# Side-chain swaps in a minibinder against a Thermofilum hydrolase

The target is L-2-amino-thiazoline-4-carboxylic acid hydrolase from Thermofilum.

Target sequence: MTCVSEDFLARIISILYQKLTLSAGQIAIASRVLAQEAFEEKAKEGKRSLDEAIRLATHYLGVSAEYSKENDALKISISPKQNVCPLQEICPLPFFYSEAINLLSEWKSYPIRSSNNKLVETSSGKCFFQLRLYGD

Starting minibinder: SRERYVEDLIEHQPRNPDDAFELLYQLMRVNGIEPTAAQLADVAALVKARGLSPEGLREIYRELVN

This is the structural model for those sequences.
Amino acid sequence: MTCVSEDFLARIISILYQKLTLSAGQIAIASRVLAQEAFEEKAKEGKRSLDEAIRLATHYLGVSAEYSKENDALKISISPKQNVCPLQEICPLPFFYSEAINLLSEWKSYPIRSSNNKLVETSSGKCFFQLRLYGD
Amino acid sequence: SRERYVEDLIEHQPRNPDDAFELLYQLMRVNGIEPTAAQLADVAALVKARGLSPEGLREIYRELVN
Repeated sequence: MTCVSEDFLARIISILYQKLTLSAGQIAIASRVLAQEAFEEKAKEGKRSLDEAIRLATHYLGVSAEYSKENDALKISISPKQNVCPLQEICPLPFFYSEAINLLSEWKSYPIRSSNNKLVETSSGKCFFQLRLYGD
Repeated sequence: SRERYVEDLIEHQPRNPDDAFELLYQLMRVNGIEPTAAQLADVAALVKARGLSPEGLREIYRELVN
């Protein structure tokens, strides 16, 4: 439990990025560290399916997610708790999901940018991103 | 395999220094290295000095894991 809303924290991060020295790379690394902390105990239980890893990450975030796998691309769509995501260009989610998948499943993954060179696309209140999957 | 994953990331062609910085963090992690703040500062400096090409990234990777 925190004394502040998720929106307040997202706005603070955005200000640190825009007005101070916080970098997008640092946000991405922080996202991976958070996933490492969140899933270290479950990772010790053994590897699970891609589906289960995604469900665990989604459950941790408290969001609704849909995904599809096309060849080696995993496309994930997130419906956030609120209809607006203030972090868009510095969104931590692609790196959080990537780390969760790497830790919890047999798959390795890495975020890929869209054809518009964006890490995350937004449309109709949803956030979309892609990971490249590397099998066994 | 780890080797294929590492090679693909080296060939990833990051668009900017921040992408390269995180990518190199991931390469360190794959090798079992948990970077300290000082090591991350070194990575940032190496990215600036060596650029974002696969050749530059491979040189940095070798320095970080040796």

All structures and binding outcomes described here are computed predictions, and none has been checked by experiment.

1. The swap Y5→R, in the binder's first helix, brings a large predicted loss against the starting design. The tyrosine rests against target K108 and Y134 and hydrogen-bonds to the backbone of target S109. With arginine, the binder cannot be placed reliably, so there are no new contacts to read. Giving up an aromatic ring while bringing positive charge toward a lysine is a plausible cause. The starting design remains the incumbent, the best design so far and the basis for the next variant.

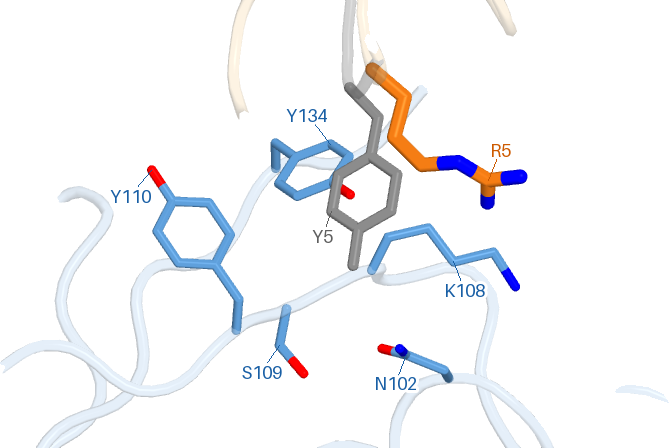
Y5→R, with the old side chain in gray, the new one in orange, and target K108, S109, Y110 and Y134 in blue. Each close-up shows one of several predicted models, with close polar atoms joined by dashes; the discussion ignores those that don't recur across predictions.

2. With Q26→V, in the second helix, predicted binding is improved. The glutamine hydrogen-bonds to target R32 and lies against both R32 and Y110, whereas valine keeps only the packing with R32. The contacts alone do not explain the gain, though a compact nonpolar group may fit here at less cost than a flexible amide that must shed water. This variant becomes the incumbent.

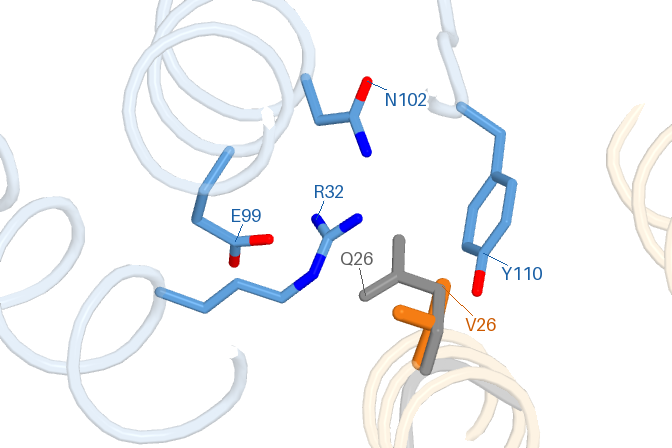
Q26→V beside target R32, E99, N102 and Y110.

3. V26→F reduces predicted binding. The ring keeps valine's contact with target R32 and reaches target Y110, but its neighbors shift. Although some contacts form elsewhere, binder Y5 loses its hydrogen bond to the target backbone, and binder E22 leaves target I29. The bulk seems to be accommodated at the expense of other interactions, and V26 stays.

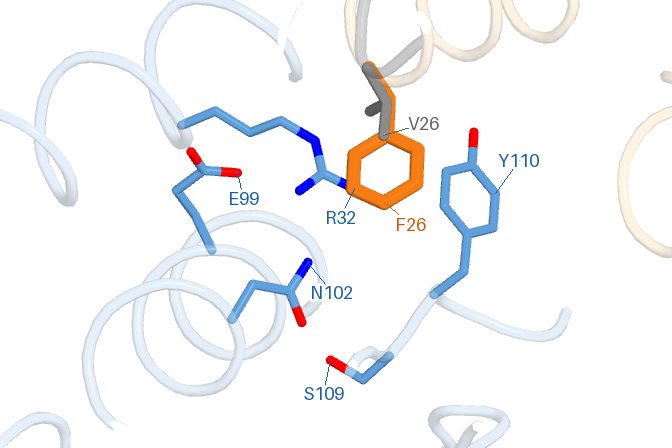
V26→F with target R32, E99, S109 and Y110.

4. D19→F, early in the second helix, gives a predicted loss. Aspartate forms a salt bridge with target R113; phenylalanine instead settles against a nonpolar patch of target A24, A28, F95 and L119. Nearby, binder D18 loses its hydrogen bond to target S23, and binder F21 moves off target G25. The added packing apparently does not repay the lost charge pair and the rearrangement, so the incumbent keeps D19.

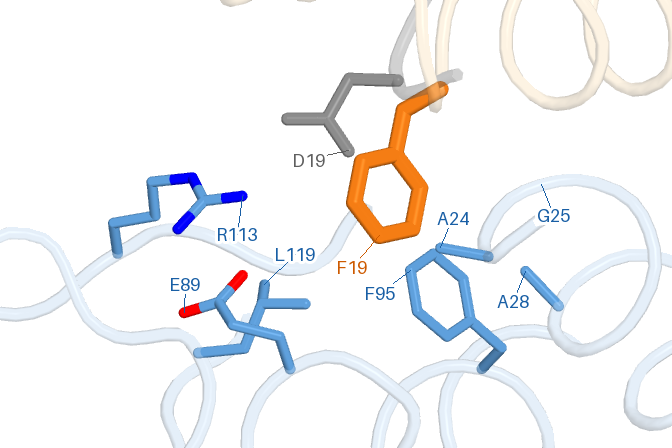
D19→F among target A24, A28, F95, R113 and L119.

5. After E22→G, predicted binding is sharply reduced. The glutamate sits on the second helix at the center of the interface, against target A28, I29, F95 and Y110. Its carboxylate pairs with target R32 and hydrogen-bonds to Y110. Glycine can do none of this and also tends to loosen a helix. Either effect could explain why the variant has no dependable bound arrangement.

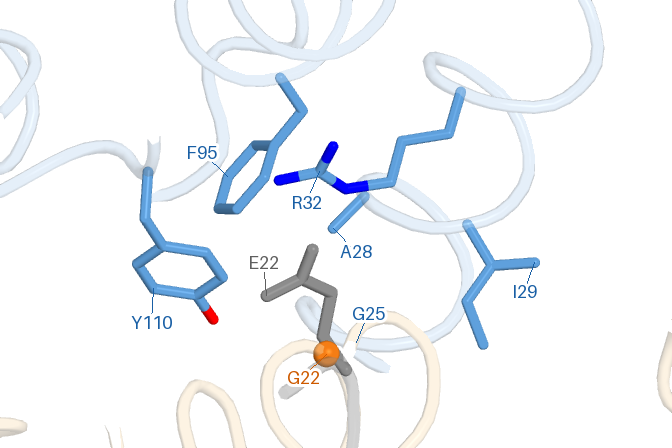
E22→G with target A28, I29, R32, F95 and Y110.

6. R29→Y, farther along the second helix, produces a large predicted loss. In the incumbent, the arginine only grazes target Q36, too little to explain why the variant's position on the target becomes uncertain. It does form a salt bridge with target E99 in the starting design, so its charge may matter, or a rigid ring may fit poorly here. R29 is retained.

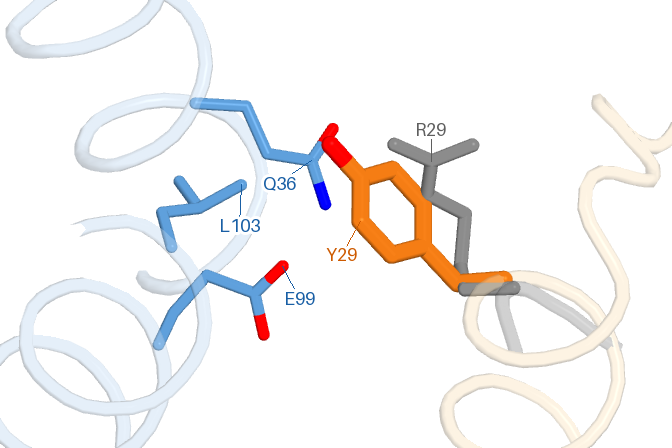
R29→Y, overlaid on the incumbent's pose, near target Q36, E99 and L103.

7. Y25→M lowers predicted binding greatly. From the second helix, the tyrosine lies across target I29 and R32 and hydrogen-bonds to target Q36. Methionine is hydrophobic but has neither a flat ring nor a hydroxyl, and no trustworthy complex emerges. The site probably rewards tyrosine's combination of broad surface and polar tip, although this swap cannot separate the two.

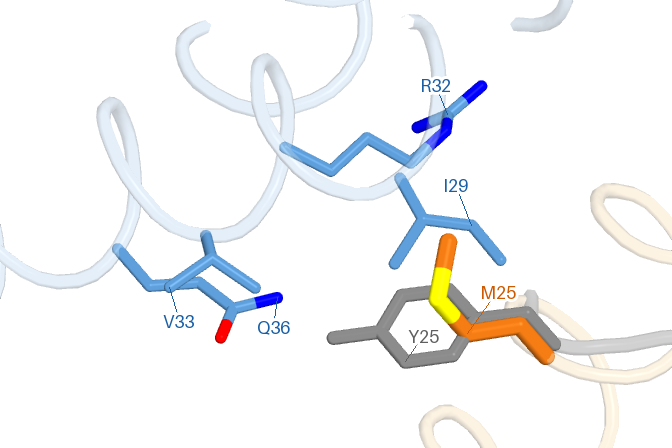
Y25→M, superposed on the incumbent's pose, with target I29, R32, V33 and Q36.

8. The combination R15→K/D19→S/E22→V results in a large predicted loss. In the incumbent, loop residue R15 hydrogen-bonds to target N117, while D19 and E22 pair with target R113 and R32, respectively. The variant removes both acids and cannot be positioned with confidence. Losing the partners of those arginines is a likely cause, but the damage cannot be assigned to any one swap.

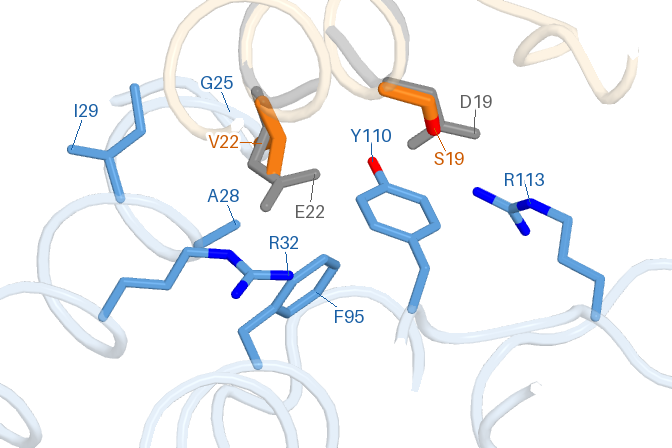
E22→V and D19→S, laid onto the incumbent's pose, with target R32, F95, Y110 and R113.

9. R15→Q, in the loop between the first two helices, yields a predicted gain. Arginine's hydrogen bond to target N117 gives way to light contact with target R113 and N117, and binder D18 acquires a hydrogen bond to the backbone of target G25. Removing a positive charge near R113 may ease repulsion and let the start of the second helix seat better. The new incumbent carries Q15 along with V26.

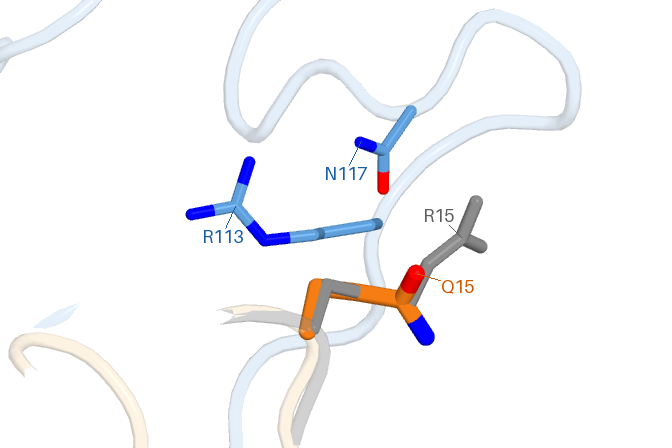
R15→Q next to target R113 and N117.

10. With Y5→H/D8→A/E22→Q, predicted binding is much reduced. Histidine still meets target K108 but loses target Y134 and the hydrogen bond to the S109 backbone. Alanine preserves the packing of binder D8 against Y134. Glutamine retains much of the glutamate's setting, yet loses target I29 and holds target R32 by a hydrogen bond in place of a salt bridge. This fits a need for charge at binder position 22, though the first-helix swaps could also be responsible.

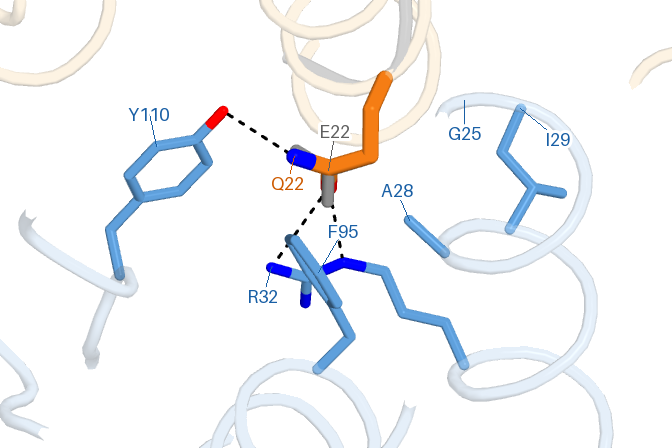
E22→Q amid target A28, I29, R32, F95 and Y110.

11. D18→N/E22→G/R29→L leads to a large predicted loss. In the incumbent, D18 nestles against target A24 and G25 and hydrogen-bonds to target S23 and the G25 backbone. Binder E22 pairs with target R32, and binder R29 skims target Q36. The variant has no reliable placement. Because E22→G was very damaging alone, the result says little about the other two swaps.

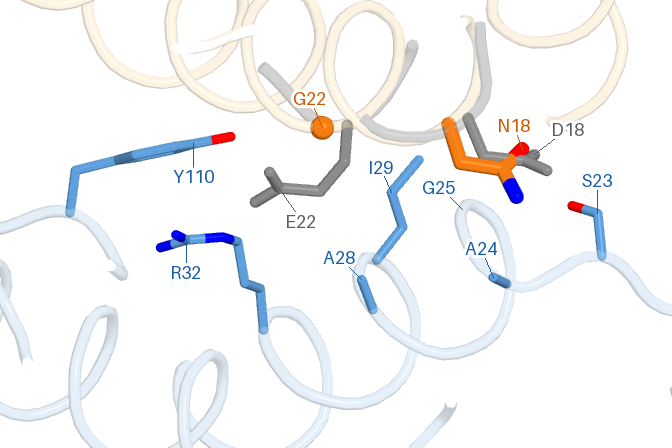
E22→G and D18→N, overlaid on the incumbent's pose, with target S23, A24, G25, R32 and Y110.

12. For L9→P/Q15→M/R29→A, predicted binding falls steeply. Binder L9 leans on target Y110, while binder Q15 and R29 make only glancing contacts. The modelled complex is too uncertain to show what replaces them. Proline within the first helix is a natural suspect, since it interrupts backbone hydrogen bonding. However, replacing R29 alone was also costly in variant 6, so the cause remains open.

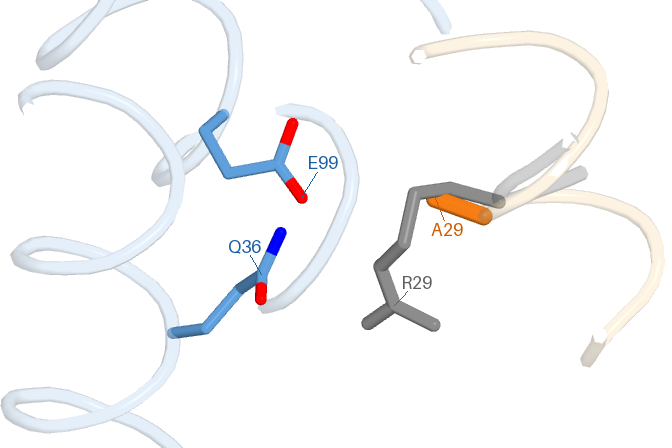
R29→A, superposed on the incumbent's pose, beside target Q36 and E99.

13. Y5→R, now made on the incumbent carrying Q15 and V26, again gives a large predicted loss. This time the arginine can be located: it lies against target K108, placing like charges close together. The tyrosine's packing with target Y134 and its hydrogen bond to target S109 are gone, and binder E22 slips off target I29. New hydrogen bonds from binder H12 to target Y134 and from binder R29 to target Q36 apparently do not compensate.

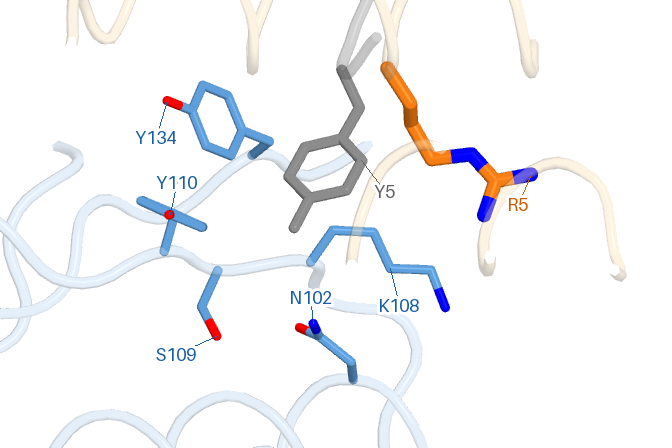
Y5→R with target N102, K108, S109, Y110 and Y134.

14. Q15→F/F21→R/E22→N strongly reduces predicted binding. The new phenylalanine rests against target R113 and N117. Arginine at binder position 21 trades packing with target G25 and I29 for a hydrogen bond to target S23. Asparagine, shorter than glutamate and neutral, hydrogen-bonds to target R32 and Y110 but forms no salt bridge, and binder D19 also loses its pairing with R113. Poorer coverage of I29 and the missing charge pairs probably both contribute, though no swap is isolated.

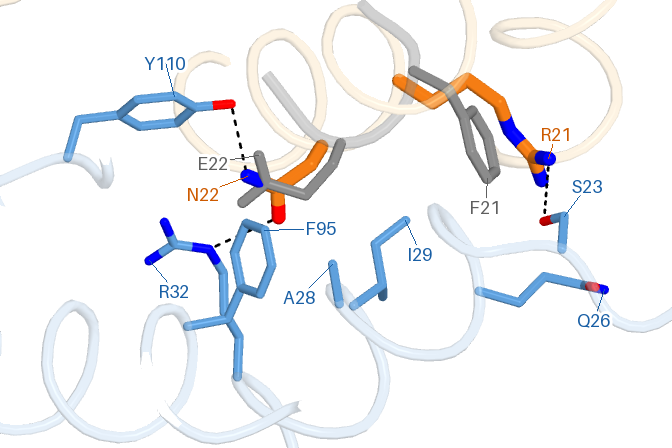
E22→N and F21→R with target S23, A28, I29, R32, F95 and Y110.

15. With Y5→R/D19→E/V30→D, predicted binding is improved. Binder R5 now lies along target K108, Y134 and D136 and forms a salt bridge with D136. Binder E19 maintains the pairing with target R113, and binder D30 brushes K108, where valine had no steady contact. Binder D8 also gains a salt bridge to target R132 and a hydrogen bond to Y134. Since Y5→R alone was twice a large predicted loss, its companions appear to change its setting, perhaps because D30 offsets the charge of K108. Neither companion is tested alone, and all three swaps pass into the incumbent.

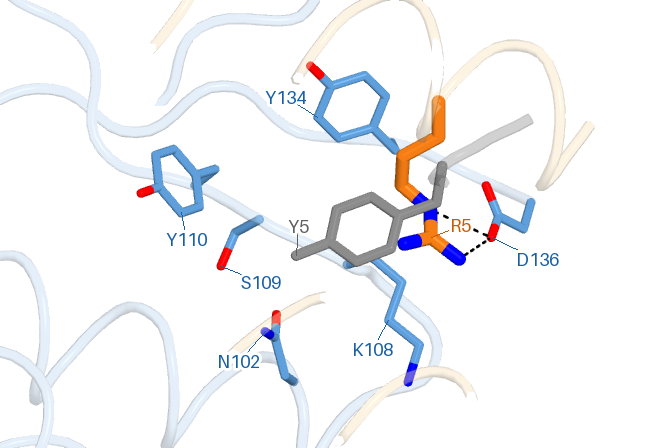
Y5→R with target K108, S109, Y110, Y134 and D136.

16. E34→T, in the loop after the second helix, leaves predicted binding essentially unchanged. The glutamate makes only marginal contact with target Q36, and threonine makes no consistent contact at all. This position seems to lie outside the working interface, and the incumbent stands.

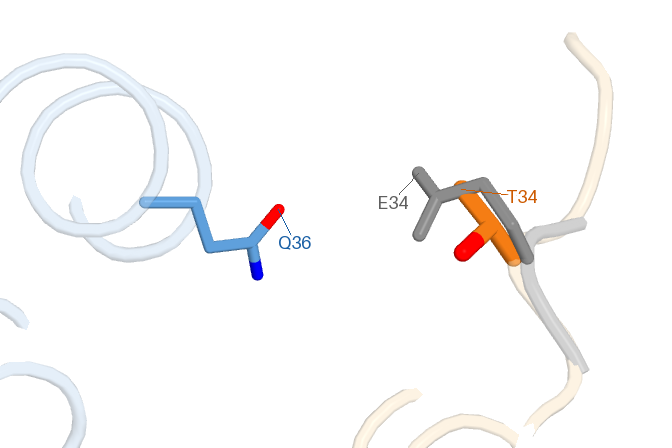
E34→T near target Q36.

The best design overall is variant 15, which differs from the start by Y5→R/R15→Q/D19→E/Q26→V/V30→D. Its predicted binding is greatly improved over the starting design, and its interface is modelled with confidence.

Final minibinder: SRERRVEDLIEHQPQNPDEAFELLYVLMRDNGIEPTAAQLADVAALVKARGLSPEGLREIYRELVN

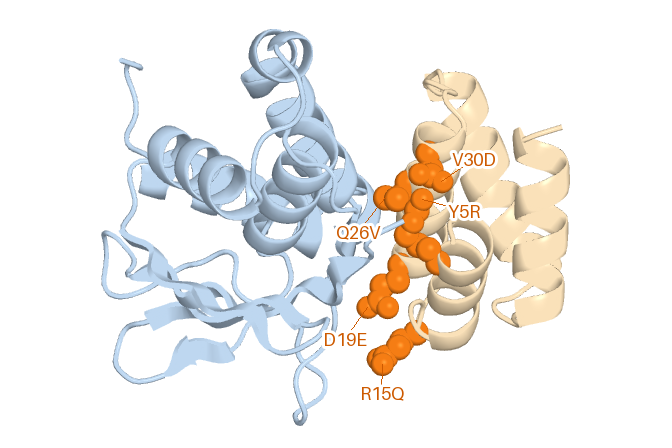
The whole final complex, with the target in pale blue, the binder in pale orange, and side chains that differ from the start as orange spheres.

The predictions favor a binder whose second helix combines nonpolar packing with acids facing the target's arginines. Binder E22 is central, pairing with target R32 while lying against target A28, I29, F95 and Y110; every variant that replaces it suffers a large predicted loss. Around it, the preferred pattern is an acid at binder position 19 for target R113, phenylalanine at 21 over target G25 and I29, and tyrosine at 25 reaching target Q36. A compact valine at binder position 26 and an arginine at 29, near target Q36 and E99, complete this face.

In the binder's loop, neutral glutamine at position 15 is favored over arginine, and in the final complex it hydrogen-bonds to target R113 and N117. The first helix covers the target's strands, with binder D8 pairing with target R132 and binder L9 resting on target Y110 and Y134. Binder position 5 suits tyrosine, or arginine when accompanied by E19 and D30.

The predictions disfavor removing the acids at binder positions 19 and 22, replacing Y25 with methionine, placing an aromatic ring at 26 or 29, and bringing an uncompensated positive charge beside target K108. Added packing is not enough for a predicted gain when it displaces well-placed polar interactions.